Designing a minibinder for a fungal cytochrome b5-like domain

The surface this binder covers is a patch of aromatic and aliphatic side chains, drawn from helices and loops and bordered by charged residues. It belongs to a cytochrome b5-like heme/steroid binding domain-containing protein from Ascomycota.

Target sequence: MSDAQKPERTRPRFAPKEPIELDPPQSTPISREFLAQCNGAEGSQQGNRLLIAIRGKVFDVTRNQDAYGPGKGYNIFCGSEASRALALTSLERKDVEGDLEGKLDDLTPEQIQTLVDWETFFGYRYNVVGLLEGSAFL

Starting binder, 71 residues: QERADMLEDFRDFFEMFADRASEERILRAFAFALAFFRGSRRYARYARVLERMEENPGRAAEIFREFLREV

This is the structural model for those sequences.
Amino acid sequence: MSDAQKPERTRPRFAPKEPIELDPPQSTPISREFLAQCNGAEGSQQGNRLLIAIRGKVFDVTRNQDAYGPGKGYNIFCGSEASRALALTSLERKDVEGDLEGKLDDLTPEQIQTLVDWETFFGYRYNVVGLLEGSAFL
Amino acid sequence: QERADMLEDFRDFFEMFADRASEERILRAFAFALAFFRGSRRYARYARVLERMEENPGRAAEIFREFLREV
Repeated sequence: MSDAQKPERTRPRFAPKEPIELDPPQSTPISREFLAQCNGAEGSQQGNRLLIAIRGKVFDVTRNQDAYGPGKGYNIFCGSEASRALALTSLERKDVEGDLEGKLDDLTPEQIQTLVDWETFFGYRYNVVGLLEGSAFL
Repeated sequence: QERADMLEDFRDFFEMFADRASEERILRAFAFALAFFRGSRRYARYARVLERMEENPGRAAEIFREFLREV
């Protein structure tokens, strides 16, 4: 038996220790073409933005260059609808490329819960700057 | 700062299902989290932890919990 009972978490699940002040969520339509430009690529029209779509909500992760910037481990999600990759806990390009929205039929309930948990995690940390046009999730 | 908060959140996230997760899922989750440290001085140390987990079938959760206590 452990030396002490672990206290229950006093903050909501996935909330950061220090609350992050966020803008009200926006419902501005965002095209897939615009989203695709928001991956930090040099020479891109929108290369100063890092955007990730999760279940159709477009999160602005630009403030976290260390995780999402060019050459960083999570940059692969930027410019993409990342729901499938997050559900699968995958960094494989095939799980973020193409039109993968709504292609979650083969996932277990646990994998779907993982996706929902990631969306909650992002919701505490990053502004929602719009909604992905034509998203099957919306 | 952000990396430290993120690792703590991954620890909490992983611990909530580590006893119930298959070894494959534990390894996948660790490899996913390891990508956060790509390009840092810590990457080699953390990649060695993943290698230890892979080299010791059946002990992945134990090794991961040791890692979490050290971080």

At the start, the binder's first helix reaches the target's Lys17, Phe121 and Arg125, while its second lies across the target's Ala67, Tyr74, Thr89 and Glu110. All structures and binding outcomes here are computational estimates, and none has been measured. Each step makes one or more swaps in the binder and is compared with the running best, initially the starting design.

Step 1. Threonine in place of Glu2, isoleucine in place of Asp9 and tyrosine in place of Arg25 are predicted to be tolerated, with no gain. Position 2 stays out of contact. Ile9 and Tyr25 still touch the target's Phe121 and Glu110, respectively, but give up salt bridges to its Arg125 and Glu110. Those ion pairs may be dispensable, or their loss offset. The starting design stays.

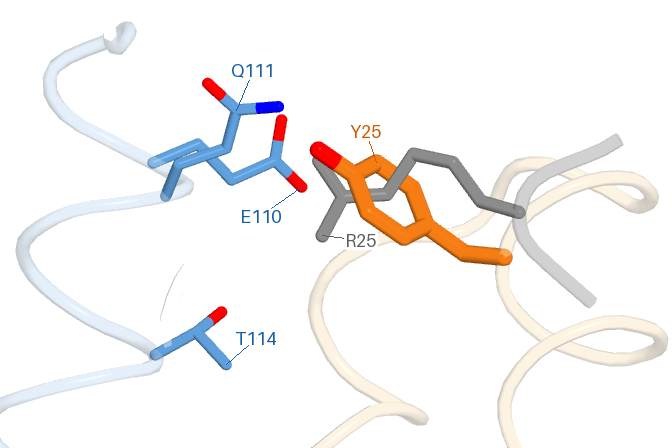
Tyrosine in place of Arg25 near the target's Glu110 and Thr114, with the old side chain gray, the new one orange and target residues blue. These views use one predicted model apiece and draw its polar contacts as dashes; the text goes by what most predictions agree on, which may be fewer bonds.

Step 2. Arginine in place of Phe32 and isoleucine in place of Phe36 are predicted to impair binding, and are dropped. Phe32 had nestled among the target's Tyr74, Phe77, Leu91 and Trp118, with Phe36 against its Ala67 and Tyr74. The variant cannot be placed reliably. Burying a charge in that greasy pocket is probably costly, though either swap could contribute.

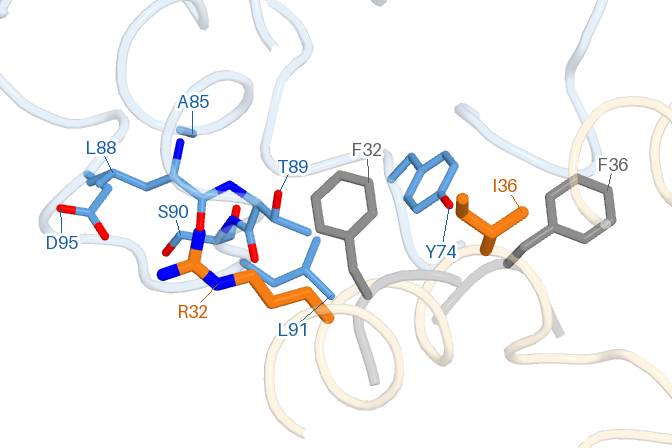
Arginine in place of Phe32 and isoleucine in place of Phe36, overlaid on the earlier pose, with the target's Tyr74, Thr89 and Leu91.

Step 3. Glutamine in place of Phe13 and tyrosine in place of Phe36 are predicted to improve binding. Phe13 had no stable partner, whereas Gln13 hydrogen-bonds to the target's Tyr74 and touches its Trp118 and Phe121. Tyr36 preserves the ring contacts and adds a hydrogen bond to the target's Asn64. Either new bond may help, and both swaps enter the running best.

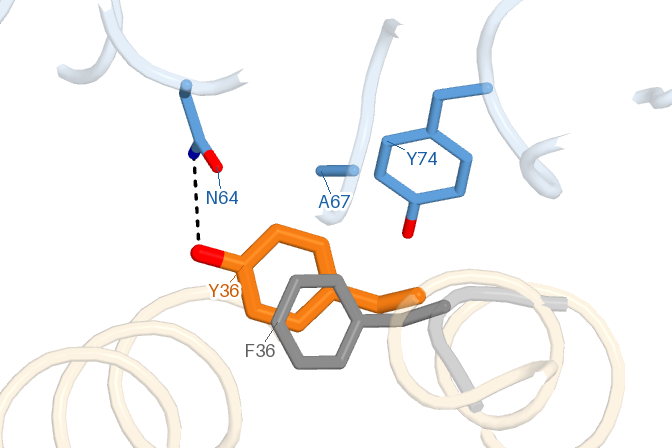
Tyrosine in place of Phe36, with the target's Asn64, Ala67 and Tyr74.

Step 4. Valine in place of Phe17 and glutamine in place of Phe32 are predicted to destabilize the complex severely, and neither is kept. Phe17 had rested on the target's Thr89 and Thr114, and Phe32 had filled the pocket. No dependable binding mode remains. As in step 2, a polar residue at 32 is the suspect, but it is not tested alone.

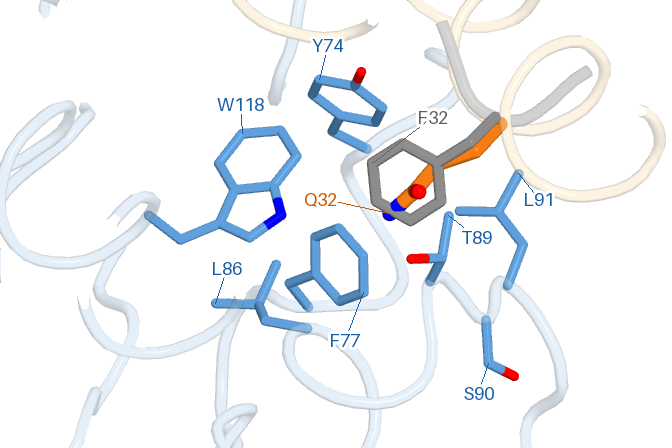
Glutamine in place of Phe32, among the target's Tyr74, Phe77, Leu91 and Trp118.

Step 5. With asparagine in place of Met16, lysine in place of Arg20 and methionine in place of Arg28, the predicted effect is strongly negative. The binder's position becomes uncertain. Met16 had lain against the target's Phe14, Asp117, Trp118 and Phe121, while Arg20 grazed its Glu110 and Thr114 and Arg28 met its Thr89. Losing methionine's broad packing is a plausible cause. All three are discarded.

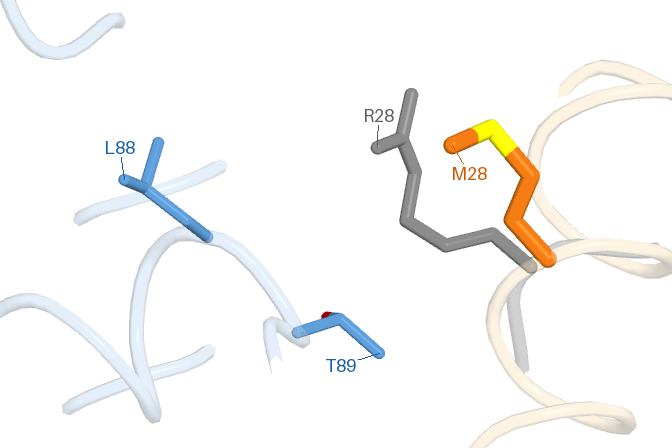
Methionine in place of Arg28, overlaid on the earlier pose, beside the target's Leu88 and Thr89.

Step 6. Aspartate in place of Glu8, serine in place of Asp12 and serine in place of Ala18 are together computed to be favorable. Asp8 trades a salt bridge with the target's Lys17 for one with its Arg11, and hydrogen-bonds to that lysine's backbone. Ser12 keeps the target's Phe121 but releases its Phe14 and Arg125, and position 18 touches nothing. The shorter acid may fit this basic loop better, though the credit cannot be divided. All three carry forward.

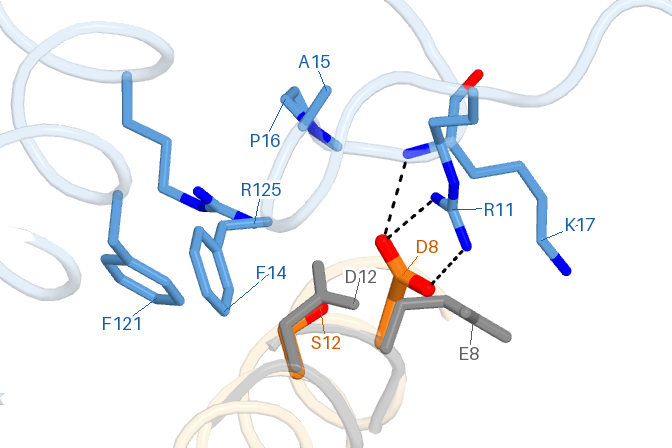
Aspartate in place of Glu8 and serine in place of Asp12, with the target's Arg11, Lys17, Phe121 and Arg125.

Step 7. Isoleucine in place of Phe17 is predicted to stabilize the complex greatly, and joins the running best. The ring had touched the target's Thr114, yet Ile17 has no lasting contact. Elsewhere, the binder's Arg3 gains a hydrogen bond to the target's Asn64. The contacts hardly explain so large a gain; perhaps a smaller loop residue lets the helices settle better.

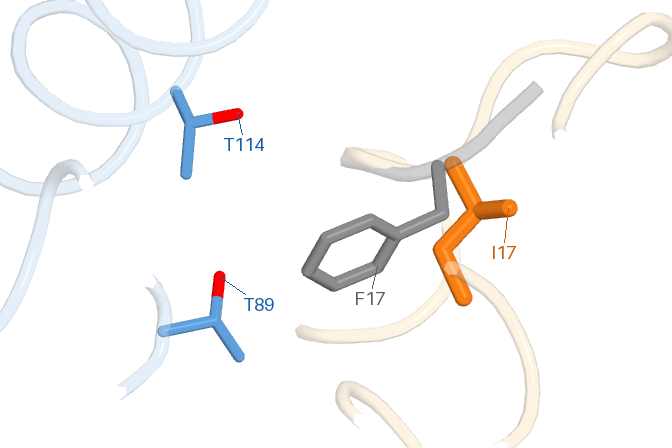
Isoleucine in place of Phe17, near the target's Thr89 and Thr114.

Step 8. Glutamate in place of Asp5 and valine in place of Ala33 are predicted to be very damaging. Glu5 turns a glancing contact with the target's Arg63 into a salt bridge, and Val33, like the alanine, only brushes its Tyr74. The binder's Arg3, Met6 and Glu15 each lose an interaction. The new ion pair does not rescue the combination, which is set aside.

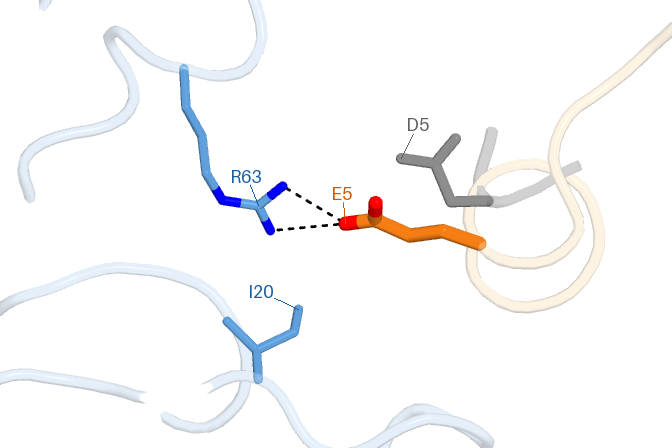
Glutamate in place of Asp5, with the target's Ile20 and Arg63.

Step 9. Phenylalanine in place of Ile17, glutamate in place of Arg38 and alanine in place of Ser40 are computed to be highly unfavorable. Phe17 meets the target's Thr89, Glu38 leaves its Gly73 to pair with its Lys72, and position 40 remains free. Undoing step 7 could by itself account for the decline. The running best stands.

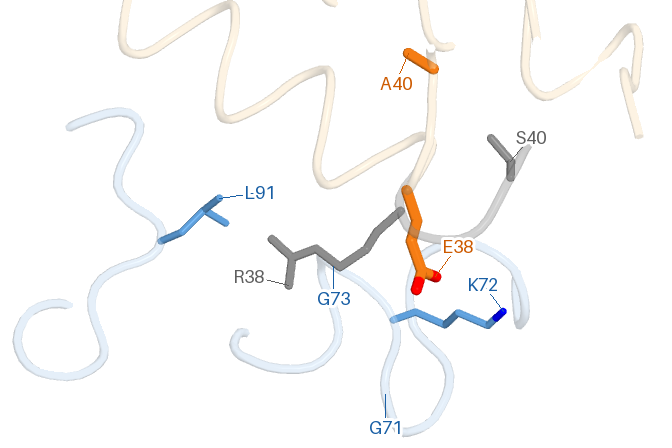
Glutamate in place of Arg38 and alanine in place of Ser40, near the target's Lys72 and Gly73.

Step 10. For phenylalanine in place of Ile17 with aspartate in place of Gly39, the predicted effect is sharply negative. Previously neither position held a contact; now Phe17 skims the target's Thr89 and Asp39 forms a salt bridge with its Lys72. The restored ring is the feature shared with step 9, and so the likelier cause. Neither swap is retained.

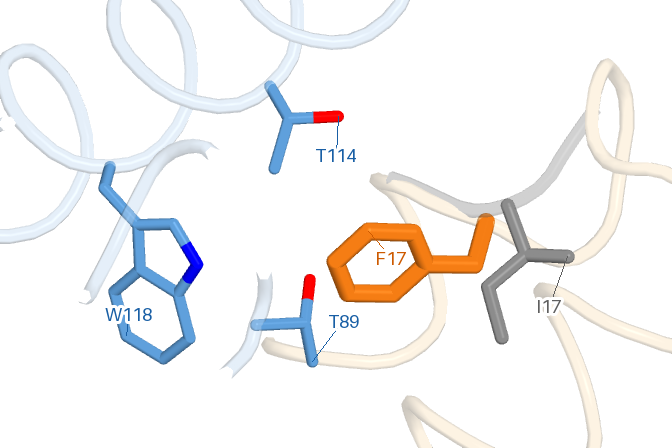
Phenylalanine in place of Ile17, with the target's Thr89, Thr114 and Trp118.

Step 11. Isoleucine in place of Met16 is predicted to impair binding severely. It touches the same target residues, Phe14, Asp117, Trp118 and Phe121, but the binder's Gln13 loses its hydrogen bond and Arg3 its polar contacts. A side chain branched near the backbone probably fits these rings less well than flexible methionine, displacing its neighbors. Met16 stays.

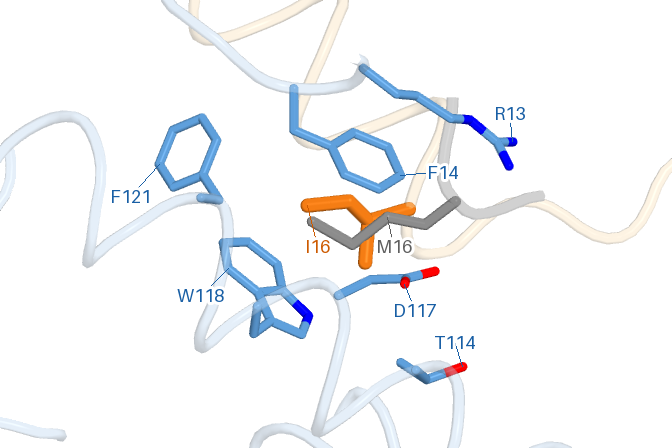
Isoleucine in place of Met16, against the target's Phe14, Asp117, Trp118 and Phe121.

Step 12. Lysine in place of Glu15 and lysine in place of Met16 are predicted to be deeply damaging, and are rejected. Glu15 had hydrogen-bonded to the target's Arg13 and Phe14, and Met16 had covered the aromatic patch. Neither lysine engages, and the binder shifts, bringing its Met6 onto the target's Trp118 and Phe121. Positive charges likely suit neither those rings nor the nearby arginine.

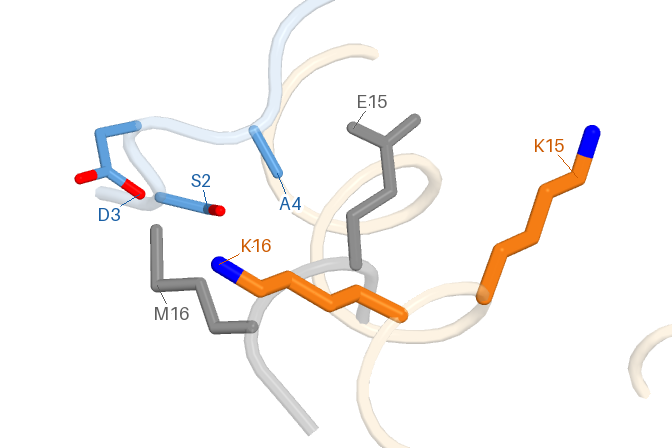
Lysine in place of Glu15 and of Met16, with the old binder overlaid on the new pose, near the target's Ser2, Asp3 and Ala4.

Step 13. Glutamate in place of Asp5, on its own, is computed to be neutral. The longer acid again bridges to the target's Arg63, while the binder's Arg3 loses its hydrogen bond to the target's Asn64. These may cancel, or both may matter little, so losing that bond cannot alone explain the large declines elsewhere. The running best is unchanged.

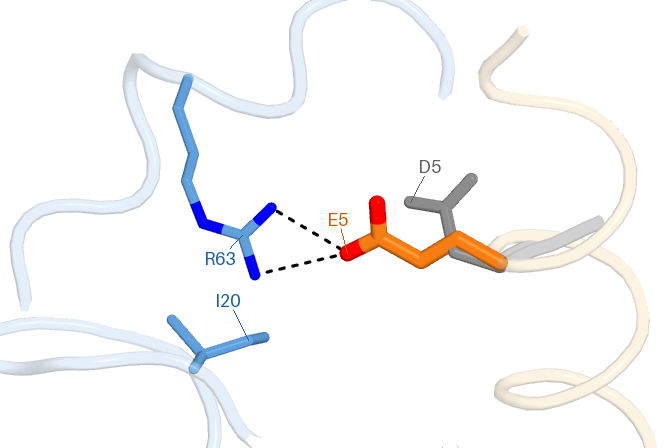
Glutamate in place of Asp5, beside the target's Ile20 and Arg63.

Step 14. Serine in place of Arg3, isoleucine in place of Met16 and glutamate in place of Arg38 are predicted to destabilize the complex heavily. Ser3 lets go of the target's Asn64 and Asp66, while position 38 remains on its Gly73. Ile16 adds the target's Thr114, but the binder's Gln13 again loses its hydrogen bond. Step 11 suggests that Ile16 is enough to explain the outcome. Nothing carries forward.

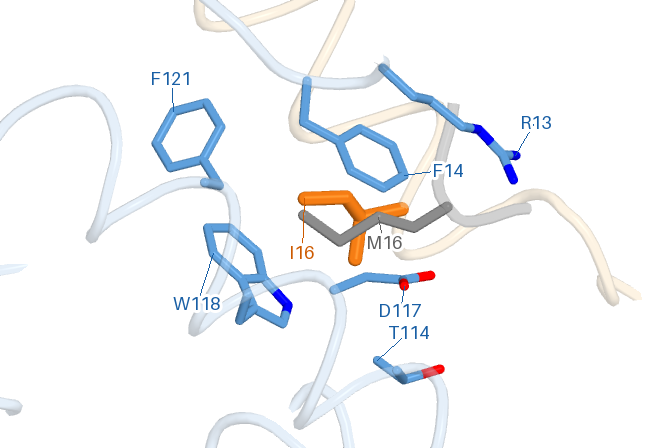
Isoleucine in place of Met16, with the target's Phe14, Thr114, Trp118 and Phe121.

Step 15. Isoleucine in place of Leu27 is computed to be very unfavorable. Neither residue contacts the target, and the small changes elsewhere do not explain the result. Isoleucine favors helices less than leucine does, so it may disturb the binder's second helix or its internal packing. Leu27 remains.

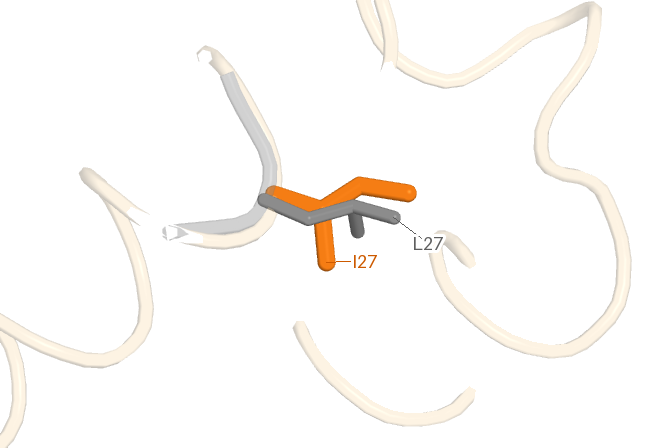
Isoleucine in place of Leu27, with no target residue close enough to show.

Step 16. With only valine in place of Ala33, the predicted effect is strongly negative. Both residues just graze the target's Tyr74, but the binder's Arg3 and Glu15 lose polar contacts. Branched valine, next to Phe32, may crowd the helix and alter how the binder sits. With step 13, this points to Val33 as the main liability in step 8. Alanine is kept.

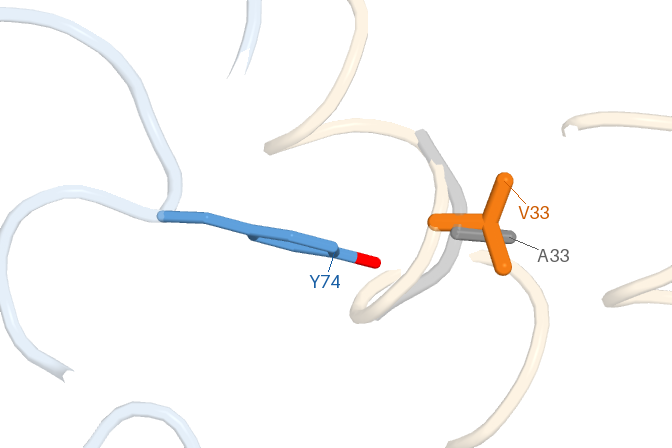
Valine in place of Ala33, beside the target's Tyr74.

Step 17. Glutamate in place of Asp9, tyrosine in place of Gln13 and tyrosine in place of Ala35 are predicted to impair binding greatly. Glu9 preserves the salt bridge to the target's Arg125. Tyr13 abandons the target's Tyr74 for the patch around its Trp118, and Tyr35 leaves the same tyrosine for the target's Gly73 and Leu91. The whole binder moves, suggesting that the added rings are too bulky. The swaps are dropped.

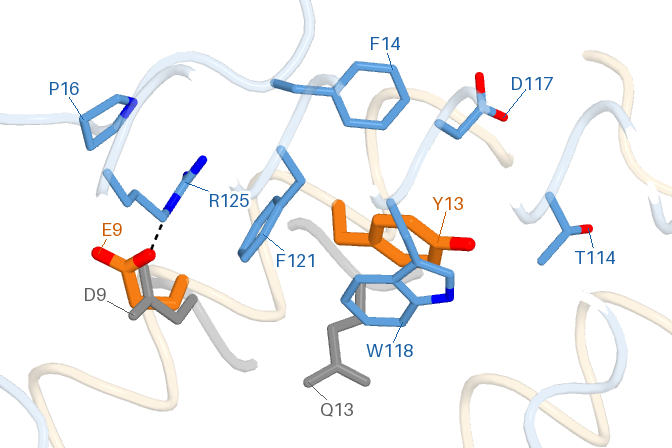
Tyrosine in place of Gln13 and glutamate in place of Asp9, with the target's Phe14, Trp118, Phe121 and Arg125.

Step 18. Serine in place of Met16 and leucine in place of Tyr36 are predicted to be severely damaging, and are not kept. Ser16 no longer reaches the aromatic patch. Leu36 still touches the target's Tyr74 but loses its Ala67 and the hydrogen bond to its Asn64. Both losses plausibly contribute.

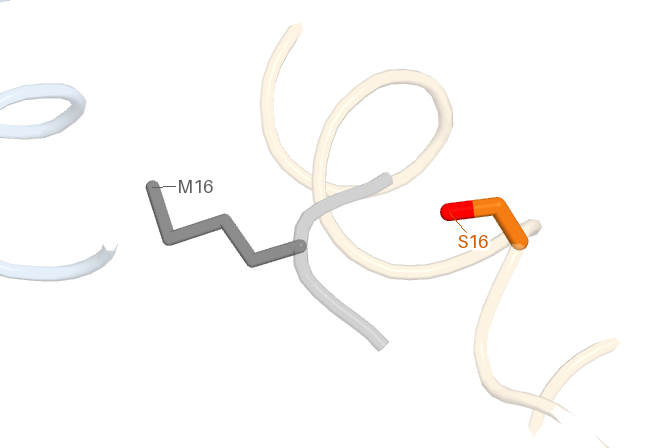
Serine in place of Met16, with the old binder overlaid on the new pose and no target residue close enough to show.

The best design overall comes from step 7, and carries Asp8, Ser12, Gln13, Ile17, Ser18 and Tyr36. It is predicted to bind far better than the start, with a confidently modelled interface.

Final binder: QERADMLDDFRSQFEMISDRASEERILRAFAFALAYFRGSRRYARYARVLERMEENPGRAAEIFREFLREV

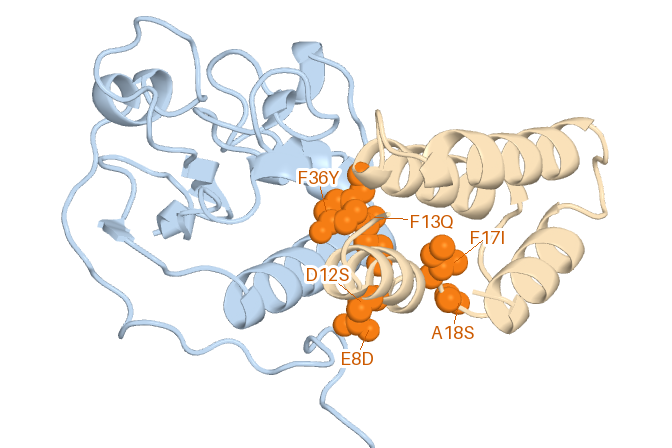
The final complex, with the target pale blue, the binder pale orange and side chains that differ from the start as orange spheres.

The predictions favor two hydrophobic anchors on the binder: an aromatic ring at 32, in the target's pocket of Tyr74, Phe77, Leu91 and Trp118, and flexible methionine at 16, against its Phe14, Trp118 and Phe121. Around them, the binder's Gln13 and Tyr36 hydrogen-bond to the target's Tyr74 and Asn64, and its Asp8 pairs with the target's Arg11, although these gains all came in combinations. Away from direct contact, the predictions prefer isoleucine to phenylalanine at binder position 17, leucine at 27 and small alanine at 33.

They argue against polar or charged residues at either anchor, beta-branching at 16, 27 or 33, and adding rings at 13 and 35 together. Extra salt bridges to the target's Arg63 or Lys72 bring no predicted gain in the designs that form them; a close fit over its aromatic patch appears to matter more.